# Redesigning a nanobody against ThiS

Our target was the thiamine biosynthesis protein ThiS from Micrococcales.

Target sequence: MESRSAPVPGPGTGASLPEIEVHLFAAVAAALGAERMLLRAGTVDEALGQLRAATDAPGARVLDSCSLLVNSVVCRDRTRALAPGDRVDVLPPFAGG

Starting nanobody, numbered sequentially along the chain: QVQLVESGGGLVQAGGSLRLSCAVSGRTFSTINVGWFRQAPGKEREFVAGINSRGGSPYVADSAKGRFTISRDNAKNSVYLQMDSLKPEDTALYYCAAHERRGTFFLIDTNGYAYWGQGTQVTVSS

The two are predicted to dock like this:
Amino acid sequence: MESRSAPVPGPGTGASLPEIEVHLFAAVAAALGAERMLLRAGTVDEALGQLRAATDAPGARVLDSCSLLVNSVVCRDRTRALAPGDRVDVLPPFAGG
Amino acid sequence: QVQLVESGGGLVQAGGSLRLSCAVSGRTFSTINVGWFRQAPGKEREFVAGINSRGGSPYVADSAKGRFTISRDNAKNSVYLQMDSLKPEDTALYYCAAHERRGTFFLIDTNGYAYWGQGTQVTVSS
Repeated sequence: MESRSAPVPGPGTGASLPEIEVHLFAAVAAALGAERMLLRAGTVDEALGQLRAATDAPGARVLDSCSLLVNSVVCRDRTRALAPGDRVDVLPPFAGG
Repeated sequence: QVQLVESGGGLVQAGGSLRLSCAVSGRTFSTINVGWFRQAPGKEREFVAGINSRGGSPYVADSAKGRFTISRDNAKNSVYLQMDSLKPEDTALYYCAAHERRGTFFLIDTNGYAYWGQGTQVTVSS
């Protein structure tokens, strides 16, 4: 398996996972009790796993039905690699209809 | 049941350094996560740096990356913000804040923090 995380280091080392900003909206923000987080994750799935660990079962269900944007672009492939400085928006499943 | 007291602020010339301290009292230092925030006149309070209670690298906001370092001394129940290469735009009231949510993330909104210090003024003259 090829390493997609090879040598895109955070500051100073290749051992660091990318530092990303996660923005939570509406019911997602309410479920997690936060609107913005910084975290280290190599993929969207890893970022979501950290969010699930930070909430309870109802919050996890909200996360399981959310829509995702990476850098303002819809992301359907949650195995997508993240880069340092990426922004992930987590939106509830109905955003206007 | 958690109290935070900041110290170390003052007046310094541009290019200088200050070290802020956040002394934490209470039974929960080993479980608390600390963030430093700052508020300049007329602006909203903004996240500067964070350090979690359990392992992992600290985080420093982009505006301060390479100039500020956050560290934790468990023996002294204290968190420090070392501020080097200070600029006039770093002038602000600096707050330490704490929360006890588990995880490796950093909360950057003030509403995620349950405990707040009184703030210490940092003034950087040109």

The structures here were computed, not measured, so take every effect on binding as a prediction.

## Variant 1

We began in the nanobody's CDR3 loop, with lysine in place of Arg102, which had no lasting contact with the target. Per the model, this mutation probably left affinity about the same. Lysine made no lasting contact either, and although binder Ile108 lost its backbone hydrogen bond to target Arg36, there was no evident cost. The starting nanobody remained the parent sequence.

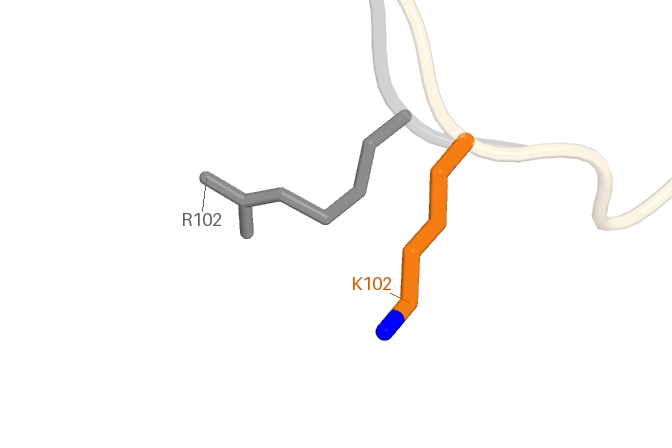
Lysine (new, orange) in place of Arg102 (old, gray), with target residues, otherwise blue, too distant to appear. Dashes in these pictures mark polar contacts in a single prediction; some don't hold up in repeat predictions, and the text doesn't count them.

## Variant 2

Next came isoleucine in place of Thr104, which hydrogen-bonded to target Gln50. One would expect this variant to bind more weakly than the parent sequence, and it was dropped. Isoleucine rested against Gln50 without the hydrogen bond; perhaps its extra nonpolar bulk fitted poorly there.

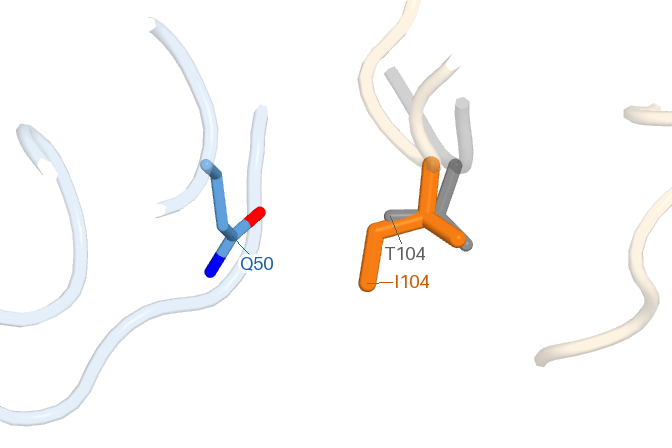
Isoleucine in place of Thr104, beside target Gln50.

## Variant 3

Here we had glutamate in place of Arg101, leucine in place of Ile108 and asparagine in place of Asp109. Arg101 had hydrogen-bonded to target Leu32's backbone, Ile108 had lain against target Glu21, Arg36 and Leu38, and Asp109 had formed a salt bridge with Arg36. The variant showed far poorer predicted binding and was discarded. The model could not place it reliably. Altered charge or shape might have been responsible, but we could not separate the mutations.

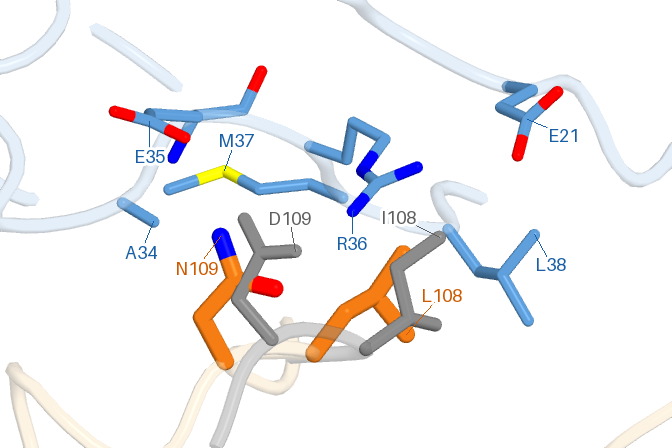
Leucine in place of Ile108 and asparagine in place of Asp109, near target Glu21, Glu35, Arg36 and Leu38.

## Variant 4

Now consider serine in place of Phe106, which touched target Leu38 and paired with it backbone to backbone. Against the parent sequence, predicted binding was judged far worse, and the mutation was not kept. No trustworthy binding arrangement emerged. Serine can make the same backbone bond, so the large side chain may have been holding the loop in shape.

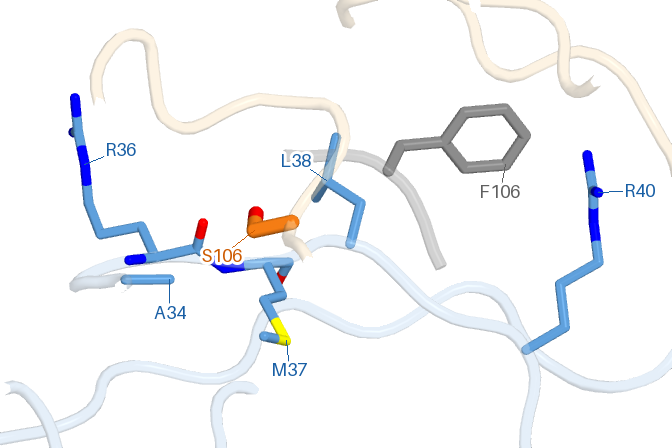
Serine in place of Phe106, overlaid on the earlier pose near target Arg36, Leu38 and Arg40.

## Variant 5

Serine in place of Phe106 returned, with alanine in place of Ser57 and isoleucine in place of Leu107. Ser57, in CDR2, had made a backbone hydrogen bond to target Arg40, and Leu107 had leaned on target Met37. Modeling suggested that the binder lost affinity, so the parent sequence stayed. The nanobody sat differently: Ala57 bonded to target Arg52, Ile107 met target Gln50, and Ser106 only grazed the surface. That rearrangement obscured each mutation's own effect.

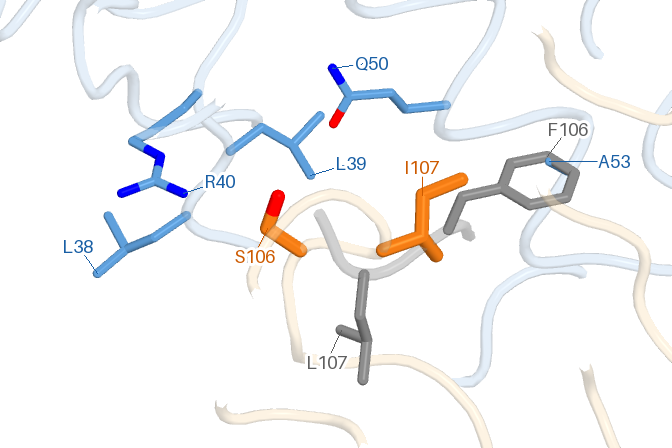
Serine in place of Phe106 and isoleucine in place of Leu107, with the old binder overlaid on the new pose near target Leu38, Arg40 and Gln50.

## Variant 6

What about glutamate in place of Leu107, the neighbor of target Met37? Per the model, this probably lowered affinity sharply, and it was set aside. Glutamate hydrogen-bonded to the backbone of target Glu35 and Arg36, but the nanobody shifted, and its Arg101 and Asp109 lost their own bonds to the target's backbone. A charged group presumably suited the nonpolar surface of Met37 badly.

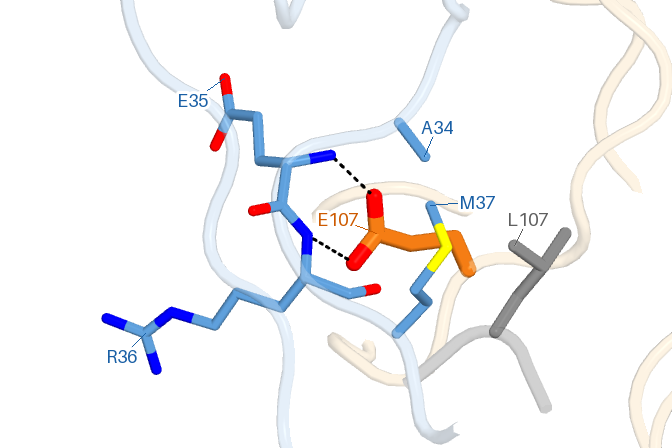
Glutamate in place of Leu107, with target Ala34 through Met37.

## Variant 7

This variant combined proline in place of Ser57, arginine in place of Pro58 and histidine in place of Leu107. The first two positions had made backbone bonds to target Arg40, and the third had touched target Met37. One would expect weaker binding than the parent sequence's, so it went no further. Arg58 kept its bond, Pro57 merely brushed Arg40, and His107 met target Ala34. Binder Asp109 also lost its salt bridge. Either loop could have accounted for the decline.

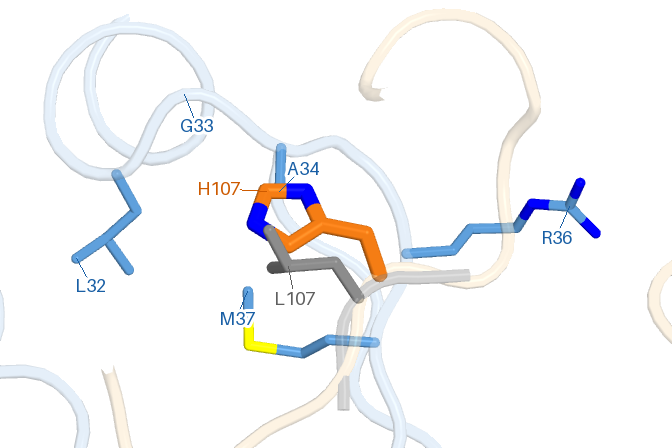
Histidine in place of Leu107, near target Ala34, Arg36 and Met37.

## Variant 8

Then came isoleucine in place of Ser57 and leucine in place of Pro58, both at target Arg40, plus asparagine in place of Phe105, which nestled against target Met37, Leu39 and Ala54. The variant showed much poorer computed binding and was dropped. Its position on the target was uncertain. Removing an aromatic ring from a hydrophobic patch was a plausible cause, though the CDR2 mutations may have contributed.

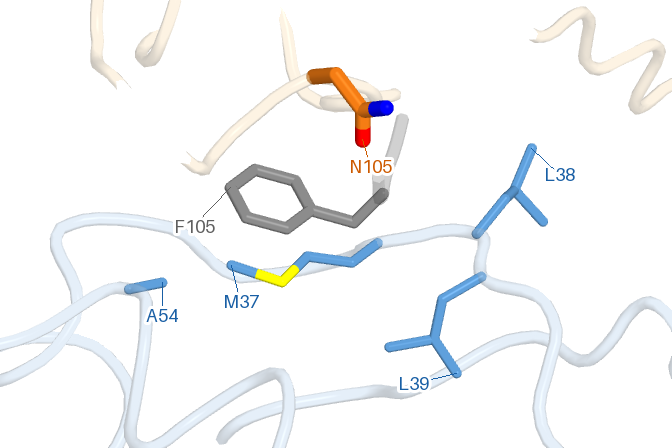
Asparagine in place of Phe105, overlaid on the earlier pose with target Met37, Leu39 and Ala54.

## Variant 9

Take tyrosine in place of Ile108, which sat among target Glu21, Arg36 and Leu38 and paired with Arg36's backbone. Compared with the parent sequence, its modeled binding was judged far worse, and it was rejected. There was no dependable complex to inspect, but the ring may have been too large for that space.

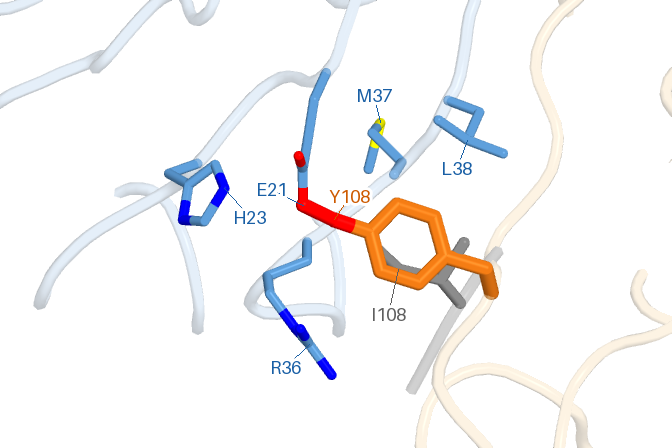
Tyrosine in place of Ile108, near target Glu21, His23, Arg36 and Leu38.

## Variant 10

We then had leucine in place of Asn52, glycine in place of Asn111 and aspartate in place of Ala114. None of the old residues consistently touched the target. Modeling suggested that the binder gained affinity, and this became the parent sequence. The new residues made no steady contact either, but binder Phe105 now reached target Leu51. The loops may have settled differently, though no single mutation could take the credit.

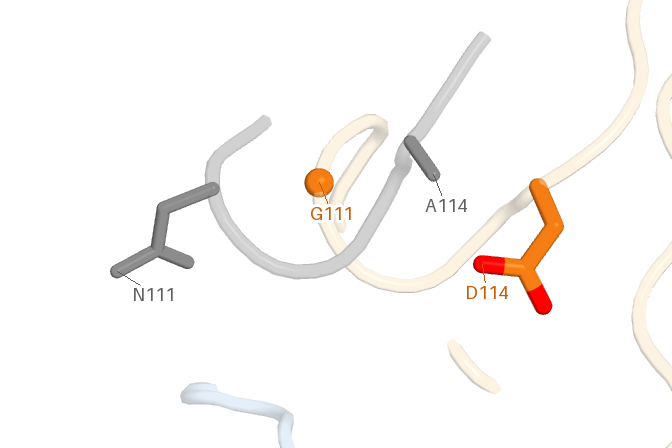
Glycine in place of Asn111 and aspartate in place of Ala114, with no target residue close enough to show.

## Variant 11

On that background came glycine in place of Ser57, whose backbone bonded to target Arg40. Per the model, affinity probably fell steeply, so serine stayed. The nanobody shifted, Gly57 only skimmed target Ala54, and binder Phe105 lost hold of target Leu51. Glycine's flexibility may have unsettled the backbone that met Arg40.

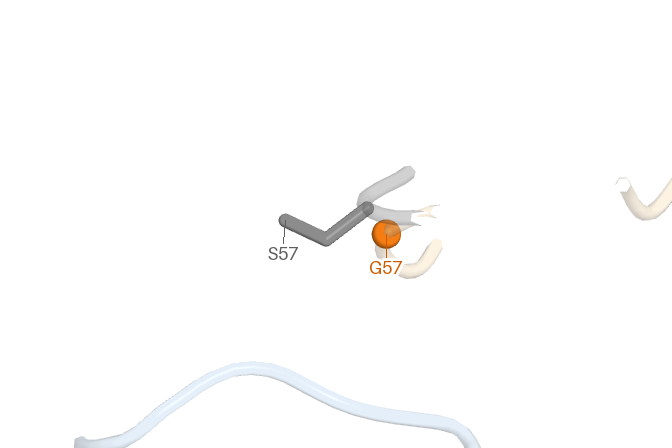
Glycine in place of Ser57, with the old binder overlaid on the new pose and no target residue in range.

## Variant 12

Nearby was isoleucine in place of Gly55, which had no regular partner on the target. One would expect this variant to bind far more weakly than the parent sequence, and it was discarded. Isoleucine found no partner either, so contacts did not explain the result. Possibly the CDR2 turn needed backbone angles that glycine adopts more easily.

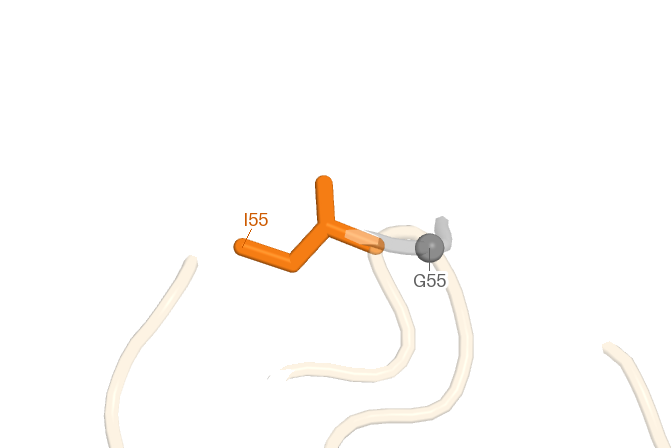
Isoleucine in place of Gly55, with no target residue near enough to draw.

## Variant 13

Isoleucine in place of Leu107, which had rested on target Met37, now appeared alone. The variant showed far better predicted binding and became the parent sequence. Ile107 settled against target Ala34. Binder Asp109 gave up its salt bridge to target Arg36, but touched Ala34 and bonded to target Glu35's backbone. Target Leu38 gained packing from binder Phe47 and lost it from Phe106. Branching closer to the backbone may have seated the loop better while keeping this position hydrophobic. Notice that the accompanying mutations in variant 5 could have masked such a benefit.

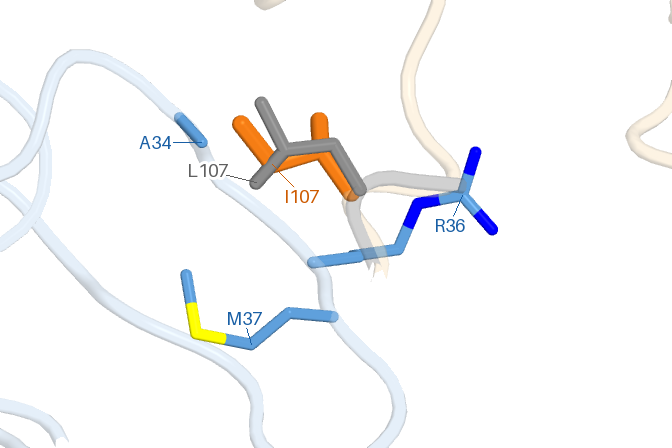
Isoleucine in place of Leu107, with target Ala34, Arg36 and Met37.

## Variant 14

Next were tyrosine in place of Arg101, methionine in place of Phe106 and methionine in place of Gly112. Arg101 had bonded to the target's backbone at Leu32 and Gly33, and Phe106 at Leu38, while Gly112 had grazed target Gly33 and Ala34. Predicted binding was judged worse than that of the parent sequence, which stayed. Met106 kept the backbone pairing and Met112 pressed against Gly33 and Ala34, but Tyr101 made only glancing contact, and binder Ser57 released target Arg40. The lost hydrogen bonds may have outweighed the added packing.

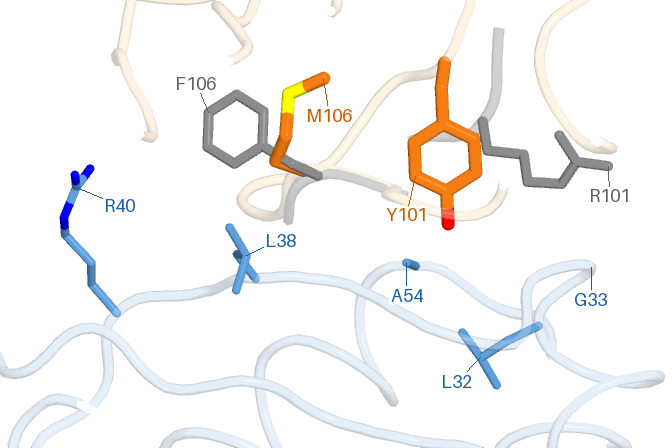
Methionine in place of Phe106 and tyrosine in place of Arg101, near target Leu32, Gly33 and Leu38.

## Variant 15

We returned to target Gln50's hydrogen-bond partner, with valine in place of Thr104. Modeling suggested that the binder roughly retained its affinity, and threonine stayed. Valine simply lay against Gln50, so the hydrogen bond appeared dispensable. Valine is about threonine's size, which pointed to bulk as isoleucine's problem in variant 2, although the parent sequences differed.

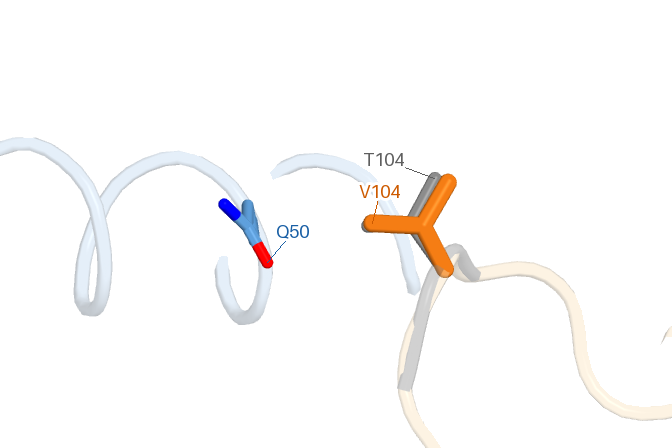
Valine in place of Thr104, beside target Gln50.

## Variant 16

This variant carried tryptophan in place of Ser57, threonine in place of Arg101 and leucine in place of Phe105. On the target, those residues had respectively engaged Arg40, the Leu32–Gly33 backbone and the hydrophobic patch around Leu39. Per the model, the combination probably lowered affinity, and it was dropped. Trp57 lay against target Gly14 and Arg40, Leu105 kept most of the patch, and Thr101 had no steady contact. Binder Arg102 picked up a bond to Leu32's backbone, perhaps too little to replace those lost at positions 57 and 101.

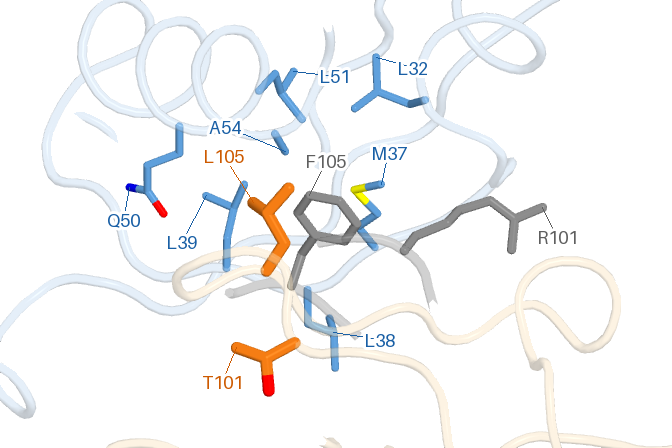
Leucine in place of Phe105 and threonine in place of Arg101, near target Leu32, Met37, Leu39 and Leu51.

## What the predictions favored

The best design was variant 13, predicted to bind far better than the start. It carried leucine in place of Asn52, isoleucine in place of Leu107, glycine in place of Asn111 and aspartate in place of Ala114.

Final sequence: QVQLVESGGGLVQAGGSLRLSCAVSGRTFSTINVGWFRQAPGKEREFVAGILSRGGSPYVADSAKGRFTISRDNAKNSVYLQMDSLKPEDTALYYCAAHERRGTFFIIDTGGYDYWGQGTQVTVSS

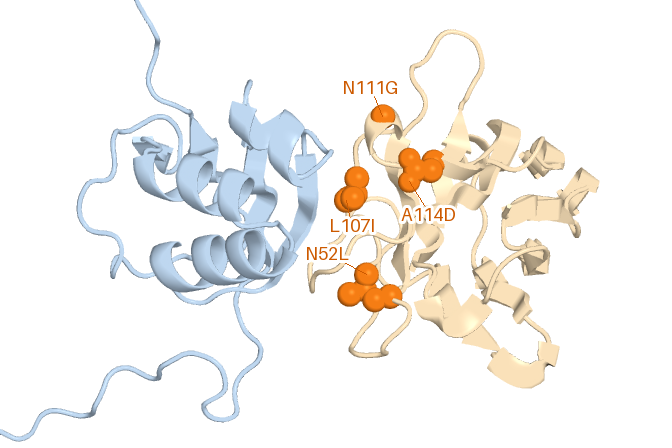
The final complex, with the target pale blue, the binder pale orange and the mutated side chains as orange spheres.

So what did ThiS want? The predictions favored a hydrophobic CDR3 stretch, with binder Phe106 and Ile108 pairing backbone to backbone with target Leu38 and Arg36. Binder Phe105 covered target Leu32, Met37, Leu39, Leu51 and Ala54, while a branched, nonpolar isoleucine at 107 met target Ala34.

Around that core, the favored design had Arg101 reaching the target's Leu32–Gly33 backbone and Asp109 its Glu35–Arg36 backbone. Binder Ser57 and Pro58 held target Arg40, Phe47 and Tyr59 flanked target Leu38, and Lys65 formed a salt bridge with target Glu19. Of these surrounding residues, only Ser57 was mutated alone.

The predictions also favored a small residue at binder position 104 and glycine at 55. They argued against serine at 106, negative charge at 107, a bulky ring at 108 and glycine at 57.